Side-chain substitutions in a minibinder directed at a carrier domain-containing protein

The target was a carrier domain-containing protein, or possibly one domain of it, with the sequence: MNITDTAELTRLITGYYRETLGDDTLDATSDFFEAGGDSLAAFQIVHRLQELLDAEIAVALVFTYPSPAELAEVVVDDLSLAPASA

The starting design was a minibinder of 93 residues: SLKVKISEKNFRLVVVLYGLRYKEAVENGEELPEEVAEALEEGNVEKVRKLFGVEFDESAGIPEEEAERIVEENKNNPDKAKSIIFRKVRERQ

Predicted starting complex, target first:
Amino acid sequence: MNITDTAELTRLITGYYRETLGDDTLDATSDFFEAGGDSLAAFQIVHRLQELLDAEIAVALVFTYPSPAELAEVVVDDLSLAPASA
Amino acid sequence: SLKVKISEKNFRLVVVLYGLRYKEAVENGEELPEEVAEALEEGNVEKVRKLFGVEFDESAGIPEEEAERIVEENKNNPDKAKSIIFRKVRERQ
Repeated sequence: MNITDTAELTRLITGYYRETLGDDTLDATSDFFEAGGDSLAAFQIVHRLQELLDAEIAVALVFTYPSPAELAEVVVDDLSLAPASA
Repeated sequence: SLKVKISEKNFRLVVVLYGLRYKEAVENGEELPEEVAEALEEGNVEKVRKLFGVEFDESAGIPEEEAERIVEENKNNPDKAKSIIFRKVRERQ
């Protein structure tokens, strides 16, 4: 899977939000906590992202970037910087 | 792994809000991840900081008065209050 494709990750996260919250109306701009998400559900989102990306993802990112589009962008930016040697 | 920066004072309010969620979960018979439950029962801010993936940076905060206002305005939805605090910290950077 191409993890540098923010649009693809946005679509995947949107799907995770829909599945976790049981709401097929959510889209890439939907705020997780406005949509009825809570702290425990946020850990579920992070767990799915860590499985998908084989990477450690801080749960604070869901609170800081609560829409799929925002979250995808910050995750892609973080991963694109991670493997560089000094 | 990316860590989120926030002042310790702002984050201590986040920990209080998380403790409220923990109390509600216990009252409702909900299962919590053991690591989360232990950190909250101990009142261990350092464990909660690590669980959230947070680093303390005193330049990365909002005024305590503003953070307290957010908590009061959202006392019926503490998880939203936490998100607003983190978002406002982000916006000031």

The site combined hydrophobic target residues, including F33, L40, F43, V59, A60, L61 and F63, with the polar S39 and T64 and the acidic D31, E34, D38, E56, E70 and D78. Binder helix 5 ran across target F33, S39 and F63, while binder F52 in helix 3 lay against target V59, A60 and F63. Binder helix 1 approached target D38 and S39, and the binder's N-terminus reached target E56, L61 and D78. All structures and binding outcomes were predictions from a modelled interface, not measurements. Each variant was made from the best design so far, called the working design, and compared with it.

For S1->Q + K80->Y + R90->A, the predicted effect was negative. In helix 5, Y80 replaced a salt bridge to target E34 with a hydrogen bond and leaned on target F33. A90 gave up a salt bridge to target E70 and a hydrogen bond to the target T64 backbone, and Q1 only grazed target E56. Removing positive charge beside an acidic surface may have been costly, but the substitutions were not separated.

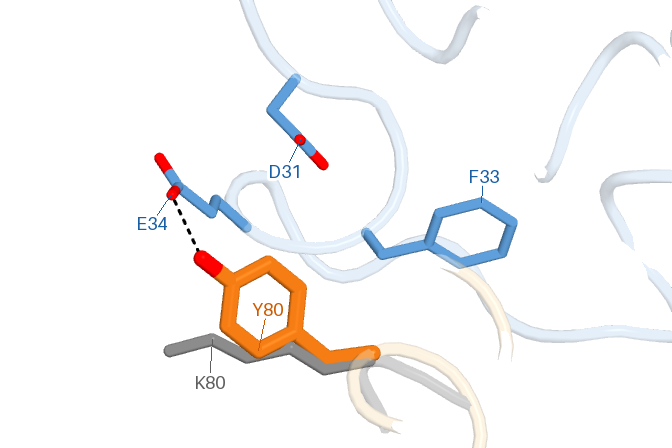
K80->Y near target D31, F33 and E34, with the old side chain in gray, the new one in orange and target residues in blue. Throughout, dashed lines are the polar contacts of just the one model drawn; only those that persist from model to model count as bonds in the text.

The variant Y18->L outperformed the starting sequence in silico and became the working design. The tyrosine in helix 1 had rested against target S39, which the leucine scarcely reached. Elsewhere, binder F52 gained contact with target F43 and binder N77 formed a hydrogen bond to the target F33 backbone, although binder R90 lost its salt bridge. The smaller side chain may have let the surrounding interface settle more favorably.

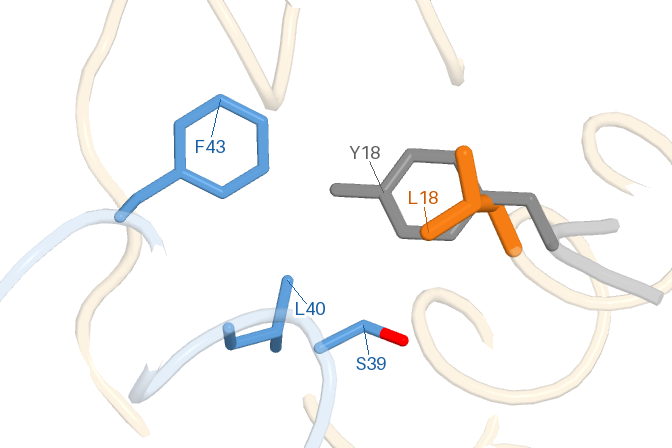
Y18->L beside target S39, L40 and F43.

S83->E was expected to reduce affinity sharply. The serine in helix 5 had sat against target F33 and F63, hydrogen bonding to the backbone of the latter. Glutamate lost both interactions with target F63 and brought a negative charge close to target D31, suggesting a poor match in both size and charge.

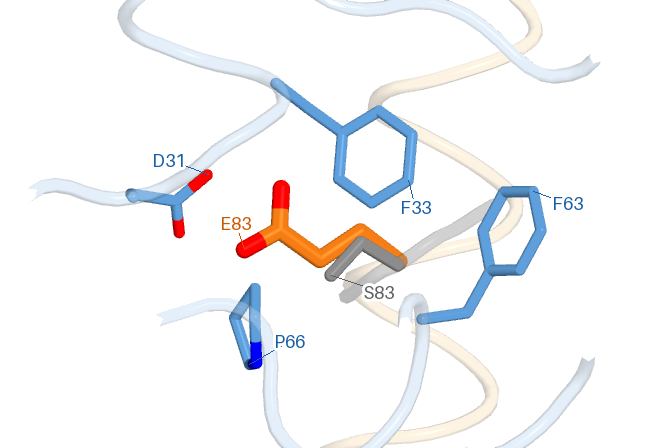
S83->E with target D31, F33, F63 and P66.

The combination S1->M + L2->I + R87->K underperformed in silico. M1 spread over target E56, I57 and A58, and I2 kept the backbone hydrogen bond to target D78, but binder positions 2 and 4 both lost contact with target L61. In helix 5, K87 preserved the arginine's contacts, including the salt bridge to target D31, so the visible changes lay near the binder's N-terminus.

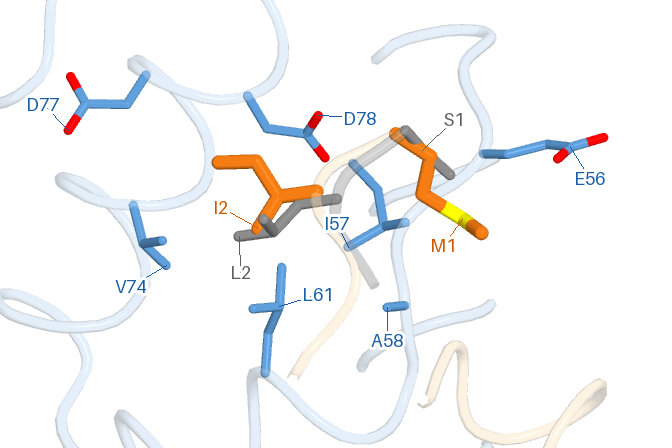
L2->I and S1->M near target E56, I57, A58, L61, D77 and D78.

Made alone, S1->M was expected to hurt binding. Serine had only brushed target E56 and D78, whereas methionine lay along target E56, I57 and A58, and binder R90 regained its salt bridge to target E70. These added contacts did not explain the result.

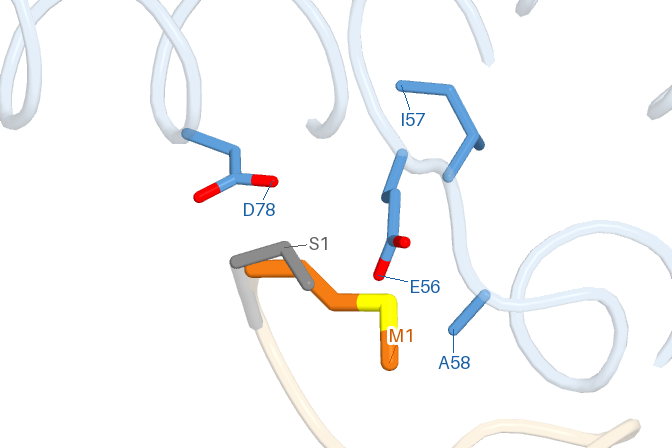
S1->M with target E56, I57, A58 and D78.

K82->L, in helix 5, had a strongly negative predicted effect. Leucine stayed against target F63 but could not supply the lysine's hydrogen bond to target S39, and the bond from binder N77 to target F33 also disappeared. The polar losses or the branched shape of leucine could have contributed, and this variant did not distinguish between them.

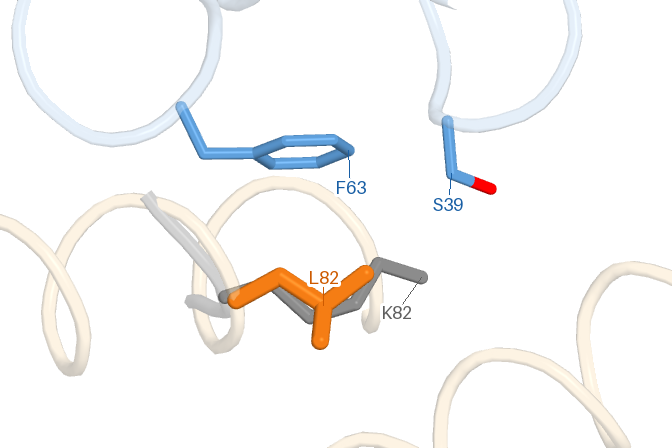
K82->L beside target S39 and F63.

The variant G53->F underperformed by a wide margin in silico. The new ring, in the loop just after binder F52, reached target E56 and A58. However, binder F52 lost its backbone hydrogen bond with target V59, and binder V4 lost contact with target L61. Glycine allows backbone conformations that other residues resist, which may have supported the neighboring backbone pairing.

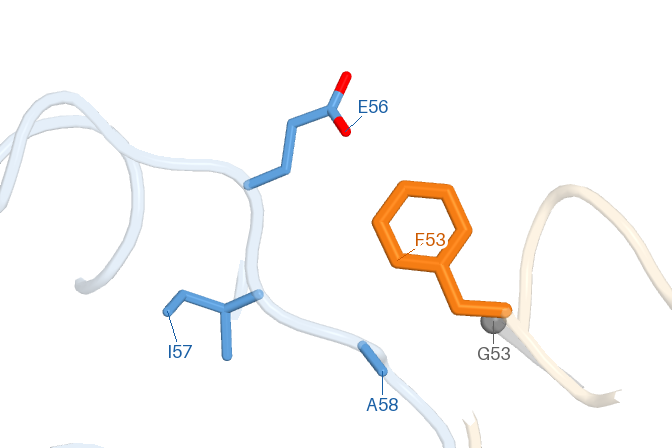
G53->F near target E56, I57 and A58.

L2->Y left predicted binding essentially unchanged and was not carried forward. Like leucine, tyrosine lay against target L61 and D78 and kept the backbone hydrogen bond to the latter. The larger ring apparently added little to this N-terminal loop.

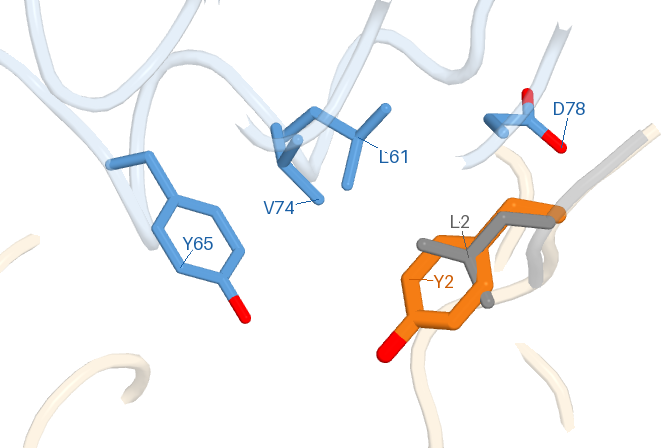
L2->Y with target L61, Y65, V74 and D78.

D79->I was expected to reduce affinity greatly. The aspartate in helix 5 had hydrogen bonded to both the backbone and the side chain of target S39. Isoleucine remained against target F33 and D38 but made neither bond, and binder R21 and N77 lost contacts with target L40 and F33, respectively. A nonpolar side chain here probably left target S39 without a suitable partner.

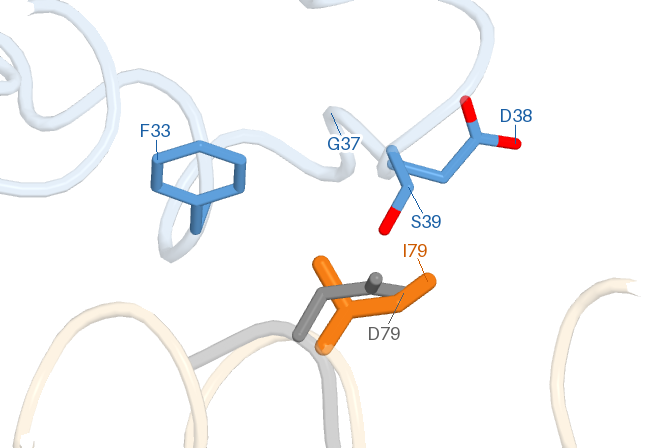
D79->I among target F33, G37, D38 and S39.

At the same position, D79->S was expected to enhance affinity, and it joined L18 in the working design. Serine kept the hydrogen bonds to target S39 and the contacts with target F33 and D38. The likely advantage was that a neutral hydroxyl did the same polar work without holding a negative charge next to target D38.

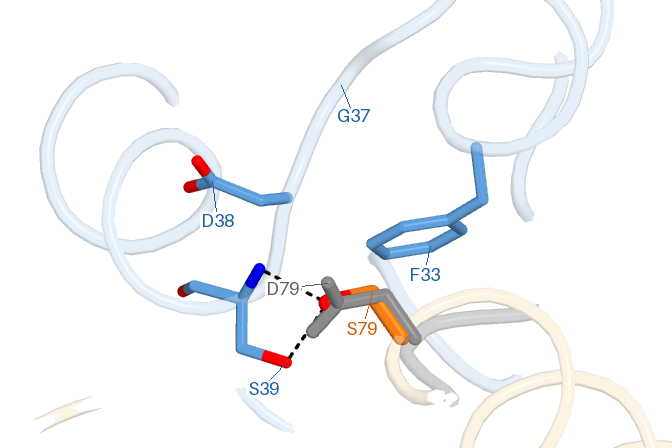
D79->S among target F33, G37, D38 and S39.

The predicted effect of R21->F + E41->K + K82->M was positive, and all three substitutions were carried forward. In helix 1, F21 exchanged a salt bridge to target D38 for broader contact across target D38, S39 and L40. Position 41 in helix 2 made no lasting target contact before or after. Binder P33 gained contact with target F43, although binder E30 came near the like-charged target D38. M82 stayed on target F63, and the hydrogen bonds lost with K82->L were lost here too, so they were evidently not indispensable. Flexible methionine may have fitted better than leucine, or the other substitutions may have compensated, and none could be credited alone.

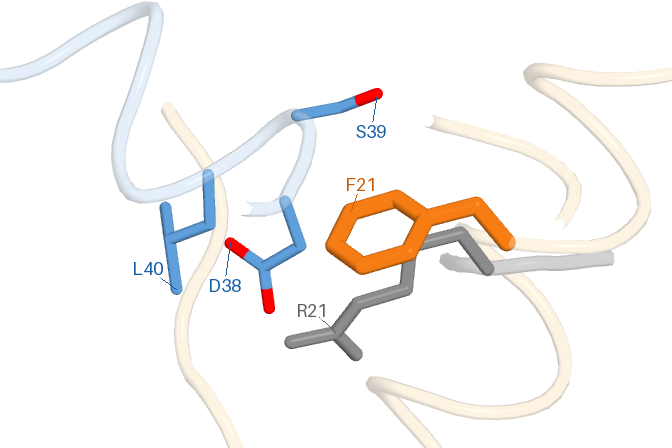
R21->F beside target D38, S39 and L40.

L18->T + S83->L + R90->L was expected to hurt binding severely. T18 no longer made steady contact with the target. L83 still touched target F33 and F63 but lacked the serine's hydrogen bond, while L90 kept only nonbonded contact with target T64 and lost target Y65 and E70. Binder F52 also lost its packing against target A60. The missing polar links along helix 5 offered a plausible explanation, though not one specific to either leucine.

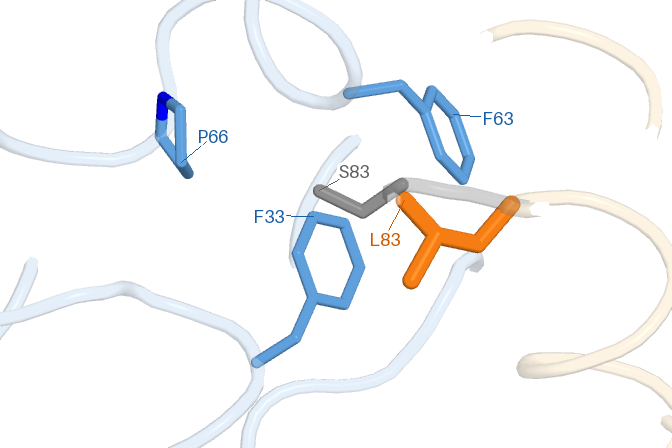
S83->L with target F33, F63 and P66.

The variant K80->Q performed about as well as the working design in silico, and lysine was retained. Glutamine stayed against target F33 but gave up the salt bridge to target E34. That ion pair therefore seemed to contribute little, as is common where water competes for charged groups.

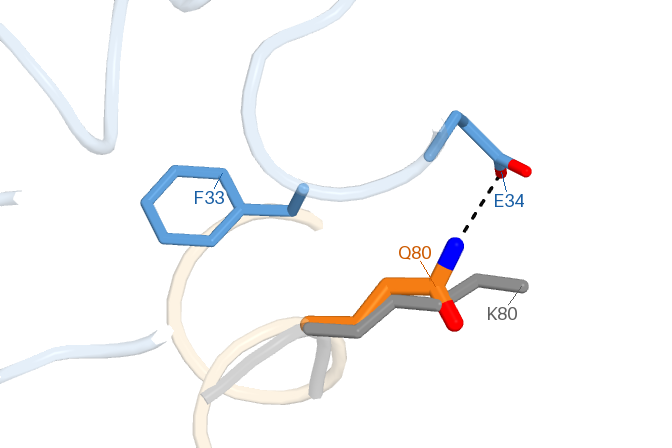
K80->Q beside target F33 and E34.

For S83->F, the predicted effect was large and negative. The ring touched target F33 but lost both the contact and the hydrogen bond with target F63. Binder F21, P33 and S79 also lost contacts with target D38, F43 and F33, respectively. Every replacement tried at position 83 had been larger than serine and had removed its hydrogen bond, which pointed to a tight space suited to a small donor.

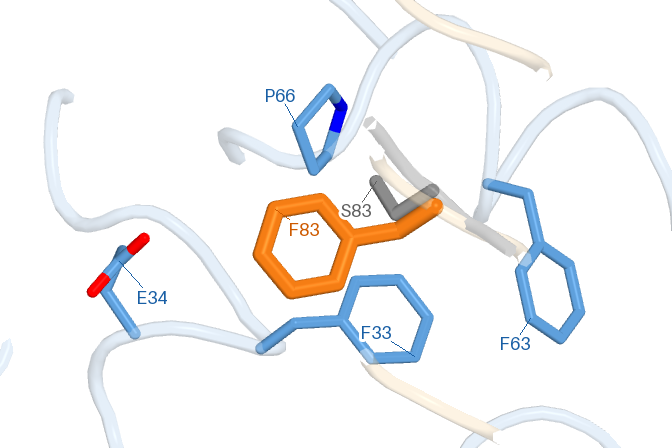
S83->F with target F33, E34, F63 and P66.

S1->M + V36->F + S79->D was expected to reduce affinity. M1 only skimmed the target, and F36 in helix 2 added target S39 to an existing contact with target F43. Meanwhile, binder P33 lost target F43 and binder L2 lost its hydrogen bond to target D78. D79 kept the bonds to target S39 but returned a negative charge beside target D38. The outcome agreed with the single substitutions at positions 1 and 79, leaving the effect of F36 unresolved.

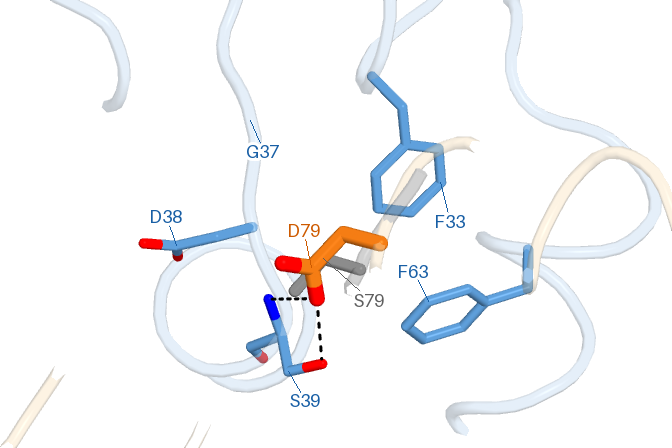
S79->D near target F33, G37, D38, S39 and F63.

The combination L18->Y + L51->A + S79->P underperformed the working design in silico. Y18 gained a hydrogen bond to target S39, but P79, which has neither a hydroxyl nor a backbone NH, lost the serine's bonds to that residue. A51 in helix 3 made only glancing contacts, and binder F21 came away from target D38, S39 and L40. Either the bulk of tyrosine or the lost bonds at position 79 could have contributed.

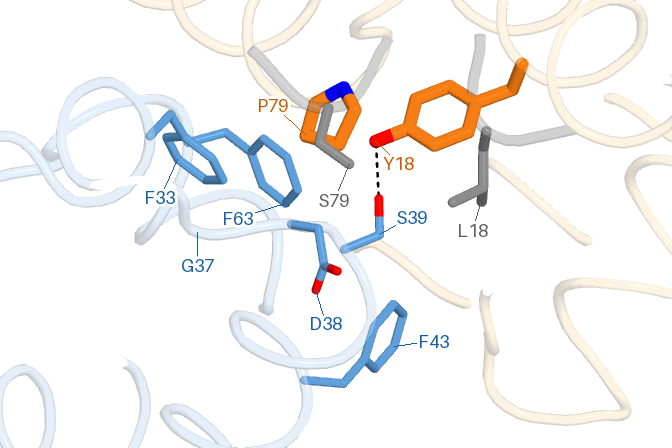
S79->P and L18->Y near target F33, D38, S39, F43 and F63.

The best design overall carried Y18->L + R21->F + E41->K + D79->S + K82->M and far outperformed the starting design in silico, with a confidently predicted interface. Its sequence was: SLKVKISEKNFRLVVVLLGLFYKEAVENGEELPEEVAEALKEGNVEKVRKLFGVEFDESAGIPEEEAERIVEENKNNPSKAMSIIFRKVRERQ

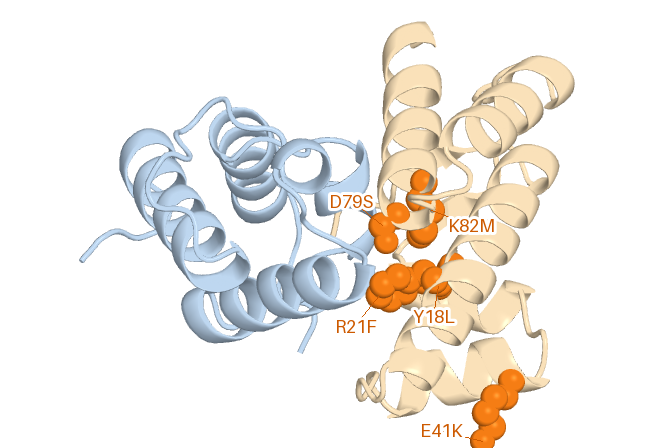
The whole final complex, with the target in pale blue, the binder in pale orange and the side chains that differ from the start as orange spheres.

Taken together, the predictions favored a binder whose helix 5 placed small hydrogen-bonding side chains within a largely hydrophobic interface. Serine was preferred at position 79, facing target S39, and at position 83, facing the target F63 backbone. Around them, binder M82 and F86 covered target F63, and binder F52 paired with the backbone of target V59 and A60, apparently aided by glycine at position 53. Binder R87 and R90 formed salt bridges to target D31 and E70, although their individual value was not isolated. In helix 1, leucine was favored over tyrosine at position 18, and phenylalanine at position 21 was favored as part of a combination. Position 2 tolerated tyrosine and position 80 tolerated glutamine. The predictions argued against acidic or nonpolar residues at positions 79 and 83, leucine at 82, an aromatic ring at 53 and methionine at 1, even where the new side chain touched more of the target.